Client: The target is a metazoan prefoldin subunit 5-like protein: MEIDLSTLSFPQLNSIKCQLDQEVQFLASSMSKLKAVQQKFVASKESVTKLSSDCSGKEVMIPLTSSMYVPGRFASSATKVLVDIGTGYFVEKTFDEACAYFDRKIEFLTKQLEEIQVPLIAKSKNRDAVANMIQIRVQQLAAAQAQLKGKN

The starting binder is a nanobody, numbered sequentially along its chain: QVQLQESGGGLVQAGGSLKLSCTASGLTFILEGMGWFRQIARKKREFVASIDRADDITNYLDSVKGRFIISRDDAKNTLYLQMNSLKPEDTAVYYCAARIVFGRFDDPEDYDYWGQGTQVTVSS

Structure prediction before any mutation:
Amino acid sequence: MEIDLSTLSFPQLNSIKCQLDQEVQFLASSMSKLKAVQQKFVASKESVTKLSSDCSGKEVMIPLTSSMYVPGRFASSATKVLVDIGTGYFVEKTFDEACAYFDRKIEFLTKQLEEIQVPLIAKSKNRDAVANMIQIRVQQLAAAQAQLKGKN
Amino acid sequence: QVQLQESGGGLVQAGGSLKLSCTASGLTFILEGMGWFRQIARKKREFVASIDRADDITNYLDSVKGRFIISRDDAKNTLYLQMNSLKPEDTAVYYCAARIVFGRFDDPEDYDYWGQGTQVTVSS
């Protein structure tokens, strides 16, 4: 930003601060929403991974009597999941396909969050600078008014 | 925060083609997806086409599939809808829409920003 804040009037400074406040709030809210969505995709991926691991043909000992066991396995029939792709349409995917889908969404959201952070920091710094200039002008006005009252 | 502006509507004869454009401005890098909706007077907005930004997955209303093509140009922040083999029932006001978060691609309530609309009229 190349505007010299010291040349602006109080109304101009207040207008800029209000706009920056709104922009900062919007970016922060958007970041919060995107983080929440990303966490849902992370949780979904973790659930598929756990289900795949738990059902992946693990051997167990099934008791026949109190002193005799036979090897058994979990059923491996759960090889696919339904993934909501919007509008309530669910698409059947293998565990690997579902994880790849969630990874693509997670990676995209990571990039979006990084891209939001840059202007959020810059606009927050600009807002703080404008707020400081407003405070300086208020202090200068108060000092000038106190001197005029002292002259009477 | 995000402004959408449609252009490219007009009058065309049945069987003709139009290409709609929607230019996005403001804080556009936060958009997760975009789409086109259309509205005939006194009816609710109807989904036409959508495109997800993350993986370029597209979805279409069944009656336009194969005739309409949605696309994006990220460098220009512009969404397009190429409409071919136009029919009189395609006559409507077409709206560009955008969303910040993942949601239902065909539900207008999941879209955060809307353009003013552009009229498309297909004469028989």

Where does it sit?

Consultant: Mostly on target helices. Its CDR1 loop meets the target's Phe26, Gln112 and Ile116, CDR2 meets Lys105 and Phe108, and CDR3 reaches Phe41 and a loop at Thr87. All structures and binding outcomes here are computed, not measured.

Client: In the first trial, does leucine in place of the binder's Ile30 impair binding?

Consultant: No, it improves predicted binding. This CDR1 residue still rests against the target's Phe26 and Ile116, and adds a backbone hydrogen bond to Gln112. Leucine branches farther from the backbone, which may let the loop settle better. The edit is carried forward.

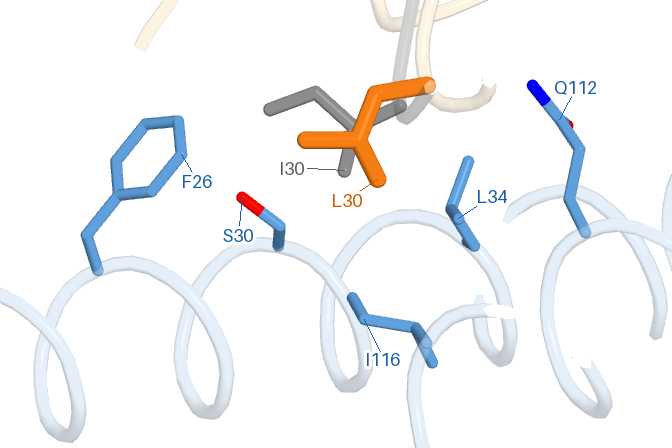
Leucine in place of Ile30 near the target's Phe26, Gln112 and Ile116, with the old side chain gray, the new orange and target residues blue. Throughout, dashed lines are the polar contacts of just the one model drawn; the text follows the consensus of the predictions, so the two can differ.

Client: Does tyrosine in place of Leu31 compromise binding relative to the best design so far?

Consultant: Yes, the prediction is worse. Either CDR1 side chain only grazes the target's Phe108 and Gln112, so the ring adds nothing evident, while the binder's Asp55 stops packing against the target's Arg104. Leucine stays.

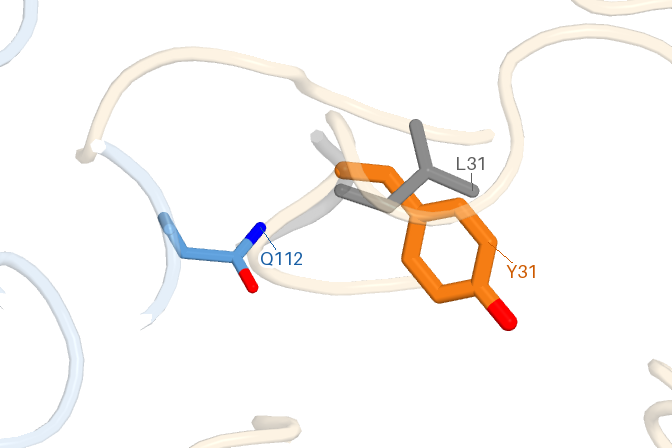
Tyrosine in place of Leu31, with the target's Gln112.

Client: With tyrosine in place of Asp55, does binding go down?

Consultant: Yes, predicted binding drops sharply, and no reliable pose emerges. This CDR2 aspartate forms salt bridges with the target's Arg104 and Lys105. A bulky, neutral ring probably suits that positive patch poorly, so aspartate remains.

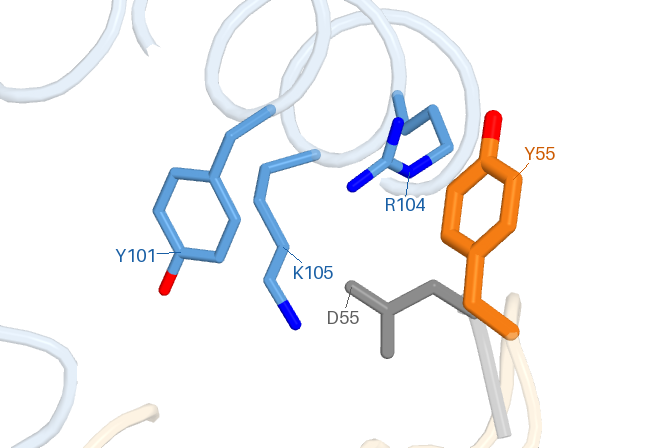
Tyrosine in place of Asp55, overlaid on the earlier pose, with the target's Tyr101, Arg104 and Lys105.

Client: Does phenylalanine in place of Leu30 impair binding?

Consultant: Yes, predicted binding is impaired. The ring keeps leucine's contacts, but the binder's Asp55 loses the target's Arg104, and its Ile100 comes off the target's Phe26. The extra bulk may shift the neighbouring loops. Leu30 is retained.

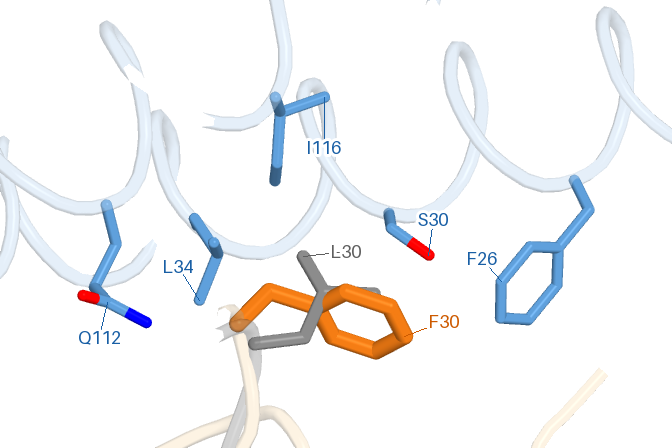
Phenylalanine in place of Leu30, with the target's Phe26, Gln112 and Ile116.

Client: Do alanine in place of Phe29, asparagine in place of Leu30 and serine in place of Ile100 compromise binding?

Consultant: Yes, severely in the prediction, which finds no convincing placement. Phe29 lies against the target's Glu115 and Ile116, while Leu30 and CDR3's Ile100 cover its Phe26. Small or polar replacements plausibly strip away that hydrophobic cover, though no single edit can be blamed. None is kept.

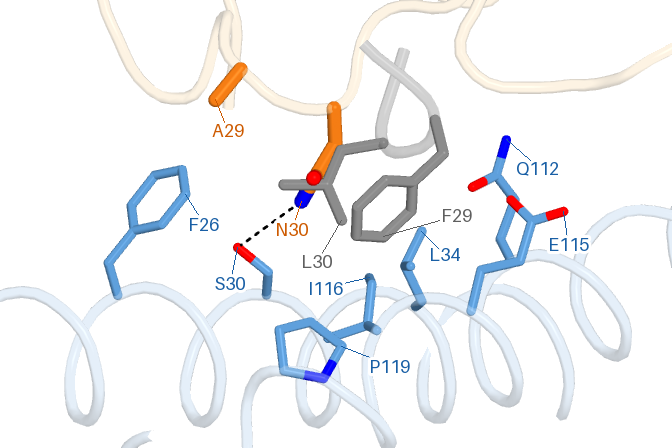
Asparagine in place of Leu30 and alanine in place of Phe29, with the target's Phe26, Glu115 and Ile116.

Client: After glycine in place of Leu31, asparagine in place of Asp52 and valine in place of Phe105, does binding fall?

Consultant: Yes, it is expected to fall steeply, with the pose unresolved. Asparagine lacks the charge that pairs CDR2's Asp52 with the target's Lys105, valine may not reach the target's Tyr89 as CDR3's Phe105 does, and glycine could loosen CDR1. Any could contribute, and all are dropped.

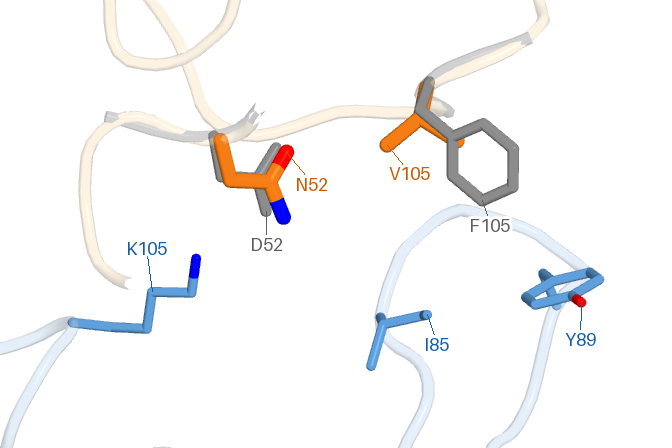
Valine in place of Phe105 and asparagine in place of Asp52, overlaid on the earlier pose, with the target's Tyr89 and Lys105.

Client: Do isoleucine in place of both Leu27 and Leu30, tryptophan in place of Asp55 and leucine in place of Phe105 impair binding?

Consultant: Yes, modelled binding is badly impaired, with no dependable pose. Both original leucines touch the target's Phe26, and Phe105 its Tyr89. These stay hydrophobic, whereas Asp55 again trades its charge for a large ring. That makes tryptophan a suspect, though unproven. The set is discarded.

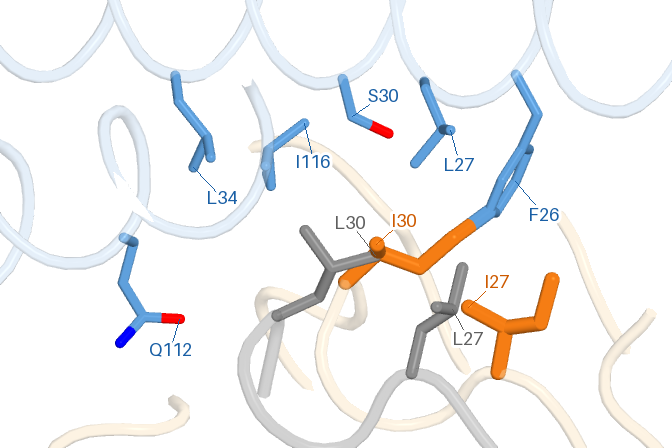
Isoleucine in place of Leu30 and Leu27, with the target's Phe26, Leu27 and Ile116.

Client: Do tyrosine in place of Asp55, aspartate in place of Val101, leucine in place of Arg104 and phenylalanine in place of Tyr113 compromise binding?

Consultant: Yes, the prediction is far worse and the placement uncertain. In CDR3, Val101 normally touches the target's Lys33, Arg104 its Thr87, and Tyr113 just brushes its Phe26. Tyr55 alone already causes a comparable drop, so we learn little about the others. None is adopted.

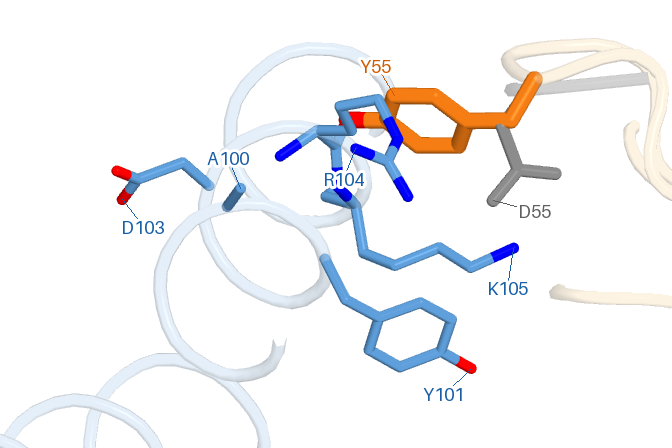
Tyrosine in place of Asp55, overlaid on the earlier pose, with the target's Tyr101, Arg104 and Lys105.

Client: With glutamine in place of Asp52, does binding go down?

Consultant: Yes, predicted binding falls a long way, leaving no trustworthy pose. Glutamine is polar but longer and neutral, and cannot form aspartate's salt bridge with the target's Lys105. As a lone edit, it suggests that a short, negative side chain matters here. Asp52 stays.

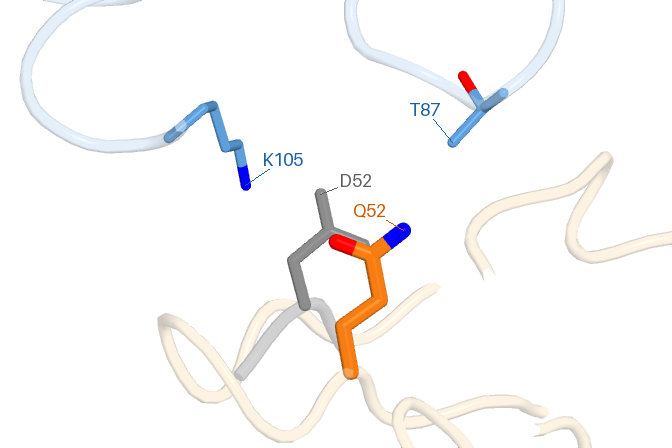
Glutamine in place of Asp52, with the target's Thr87 and Lys105.

Client: Do isoleucine in place of Leu31, tyrosine in place of Phe102 and serine in place of Gly103 impair binding?

Consultant: No, predicted binding improves, and all three are carried forward. In CDR3, Phe102 packs against the target's Val37, Phe41, Lys105 and Leu109. Tyrosine keeps Phe41 and hydrogen bonds to the target's Tyr101 and the backbone of Ile85 and Gly86. Ile31 remains marginal, and Ser103 has no lasting contact. The added hydroxyl on the ring is a plausible explanation, but it is not tested alone.

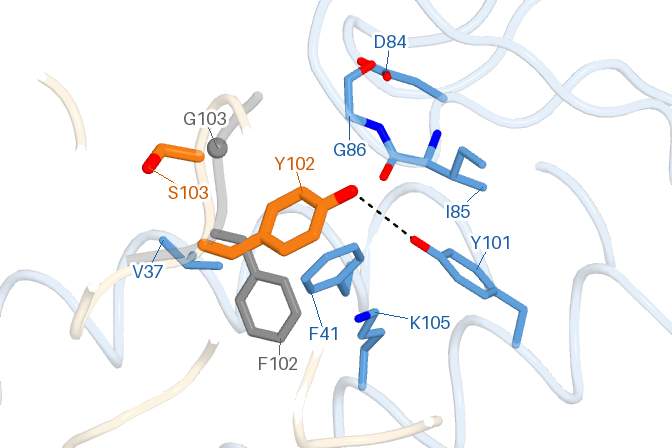
Tyrosine in place of Phe102 and serine in place of Gly103, with the target's Phe41, Ile85, Gly86 and Tyr101.

Client: Do methionine in place of Leu27, asparagine in place of both Asp52 and Tyr102, and tryptophan in place of Phe105 compromise binding?

Consultant: Yes, the computed loss is large, and no clear pose survives. Leu27 contributes little contact here, but the binder gives up both the charge facing the target's Lys105 and the ring against its Phe41. Tryptophan might also crowd the target's Gly86 and Tyr89. The causes cannot be separated, and nothing is kept.

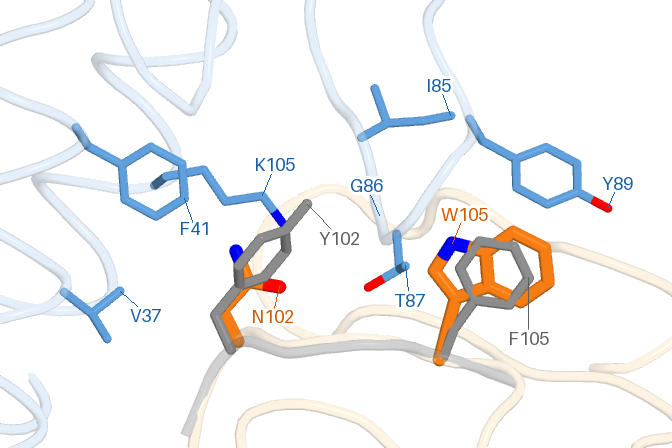
Asparagine in place of Tyr102 and tryptophan in place of Phe105, overlaid on the earlier pose, with the target's Phe41, Gly86 and Tyr89.

Client: After glutamine in place of Asp52, isoleucine in place of Arg104 and leucine in place of Tyr113, does binding fall?

Consultant: Yes, heavily in the prediction, with no settled placement. Gln52 removes the charge pairing with the target's Lys105 and is already damaging alone. That masks any effect of the other edits, beside the target's Thr87 and Phe26. All are set aside.

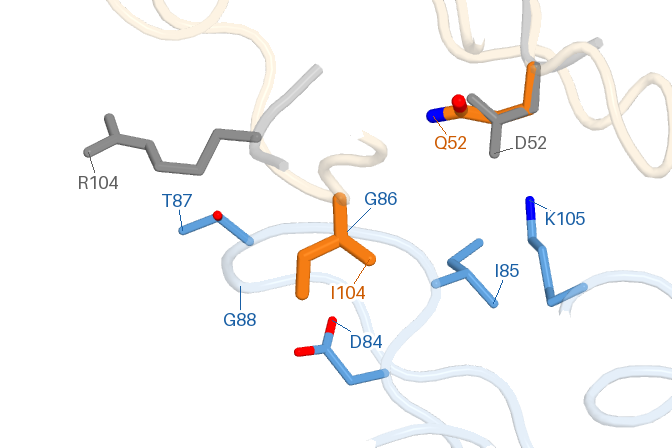
Isoleucine in place of Arg104 and glutamine in place of Asp52, overlaid on the earlier pose, with the target's Thr87 and Lys105.

Client: Do aspartate in place of Glu32, methionine in place of Arg53, leucine in place of Ile100 and serine in place of Asp110 impair binding?

Consultant: No, modelled binding improves, and all four are kept. Leu100 packs against the target's Phe26, which Ile100 has drifted away from, and the binder's Leu27 regains that ring too. Met53 touches the target's Phe108 as arginine does, without bringing positive charge near a positive patch. Position 110 stays clear of the target. The shorter Asp32 loses glutamate's salt bridge to the target's Lys105, as does the binder's Asp55. Better hydrophobic packing may outweigh those losses, but no edit is isolated.

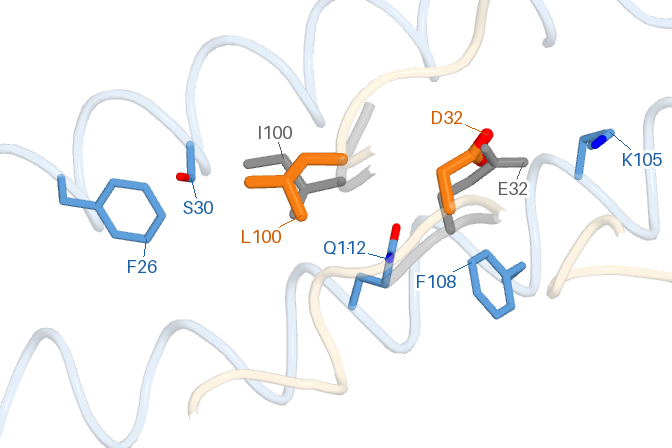
Aspartate in place of Glu32 and leucine in place of Ile100, with the target's Phe26, Lys105 and Phe108.

Client: Do tyrosine in place of both Leu30 and Phe105, glutamate in place of Leu100 and alanine in place of Tyr102 compromise binding?

Consultant: Yes, the prediction is much poorer, with no credible pose. Position 30 gains bulk and position 100 gains charge beside the target's hydrophobic Phe26. Alanine removes Tyr102's ring and hydroxyl, and position 105 turns more polar beside the target's Tyr89. Several could hurt, and none goes forward.

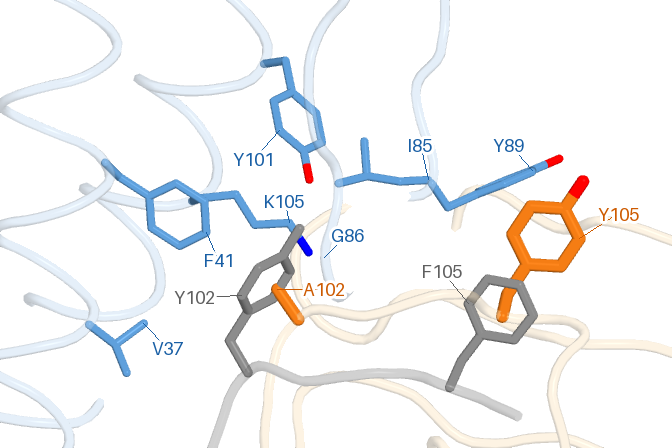
Alanine in place of Tyr102 and tyrosine in place of Phe105, with the target's Phe41, Tyr89 and Tyr101.

Client: With leucine in place of Ile57, glycine in place of Val101 and serine in place of Tyr113, does binding go down?

Consultant: No, predicted binding stays about level. CDR2's Leu57 picks up the target's Ile85, while Gly101 lets go of its Lys33 and Ser113 of its Phe26. The binder's Tyr102 trades backbone hydrogen bonds for packing against the target's Leu34, Val37 and Leu109. Gains and losses may cancel, and the best design so far stands.

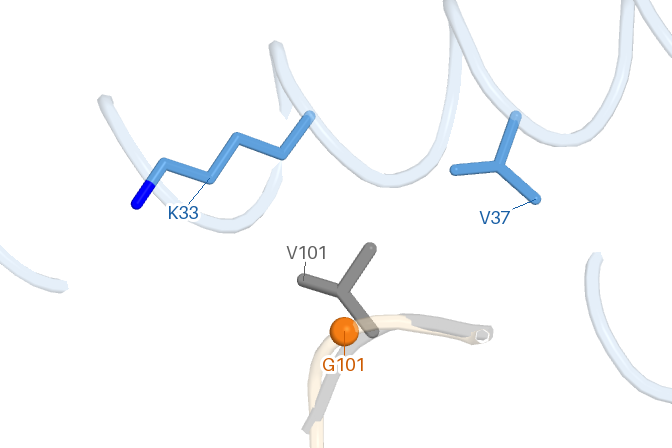
Glycine in place of Val101, with the target's Lys33 and Val37.

Client: Which design is best overall?

Consultant: The one carrying Leu30, Ile31, Asp32, Met53, Leu100, Tyr102, Ser103 and Ser110. It is predicted to bind far better than the start, with moderate confidence in its interface. Its sequence is: QVQLQESGGGLVQAGGSLKLSCTASGLTFLIDGMGWFRQIARKKREFVASIDMADDITNYLDSVKGRFIISRDDAKNTLYLQMNSLKPEDTAVYYCAARLVYSRFDDPESYDYWGQGTQVTVSS

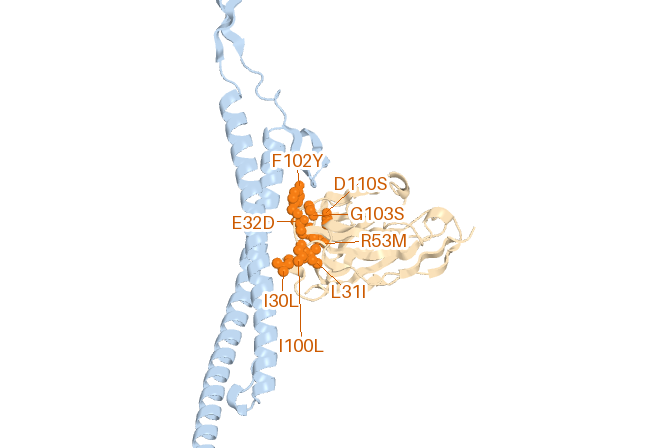
The final complex, target pale blue and binder pale orange, with side chains that differ from the start as orange spheres.

Client: What does this target want from a binder?

Consultant: The predictions favor hydrophobic cover over the target's Phe26 and Ile116, supplied by the binder's Leu27, Phe29, Leu30 and Leu100. Position 30 is the best tested, with leucine ahead of isoleucine and phenylalanine. They favor aspartate at binder position 52, facing the target's Lys105. With less certainty, they favor the binder's Tyr102, combining packing on the target's Phe41 with hydrogen bonds, along with Met53 against the target's Phe108 and Phe105 against its Tyr89.

They disfavor neutralizing the binder's Asp52 and putting large rings at positions 30, 31 or 55. Asp55 loses contacts in an improved design, so tyrosine's bulk may matter as much as the missing charge. Combinations that shrink the main hydrophobic side chains or make them polar also fare poorly in the predictions.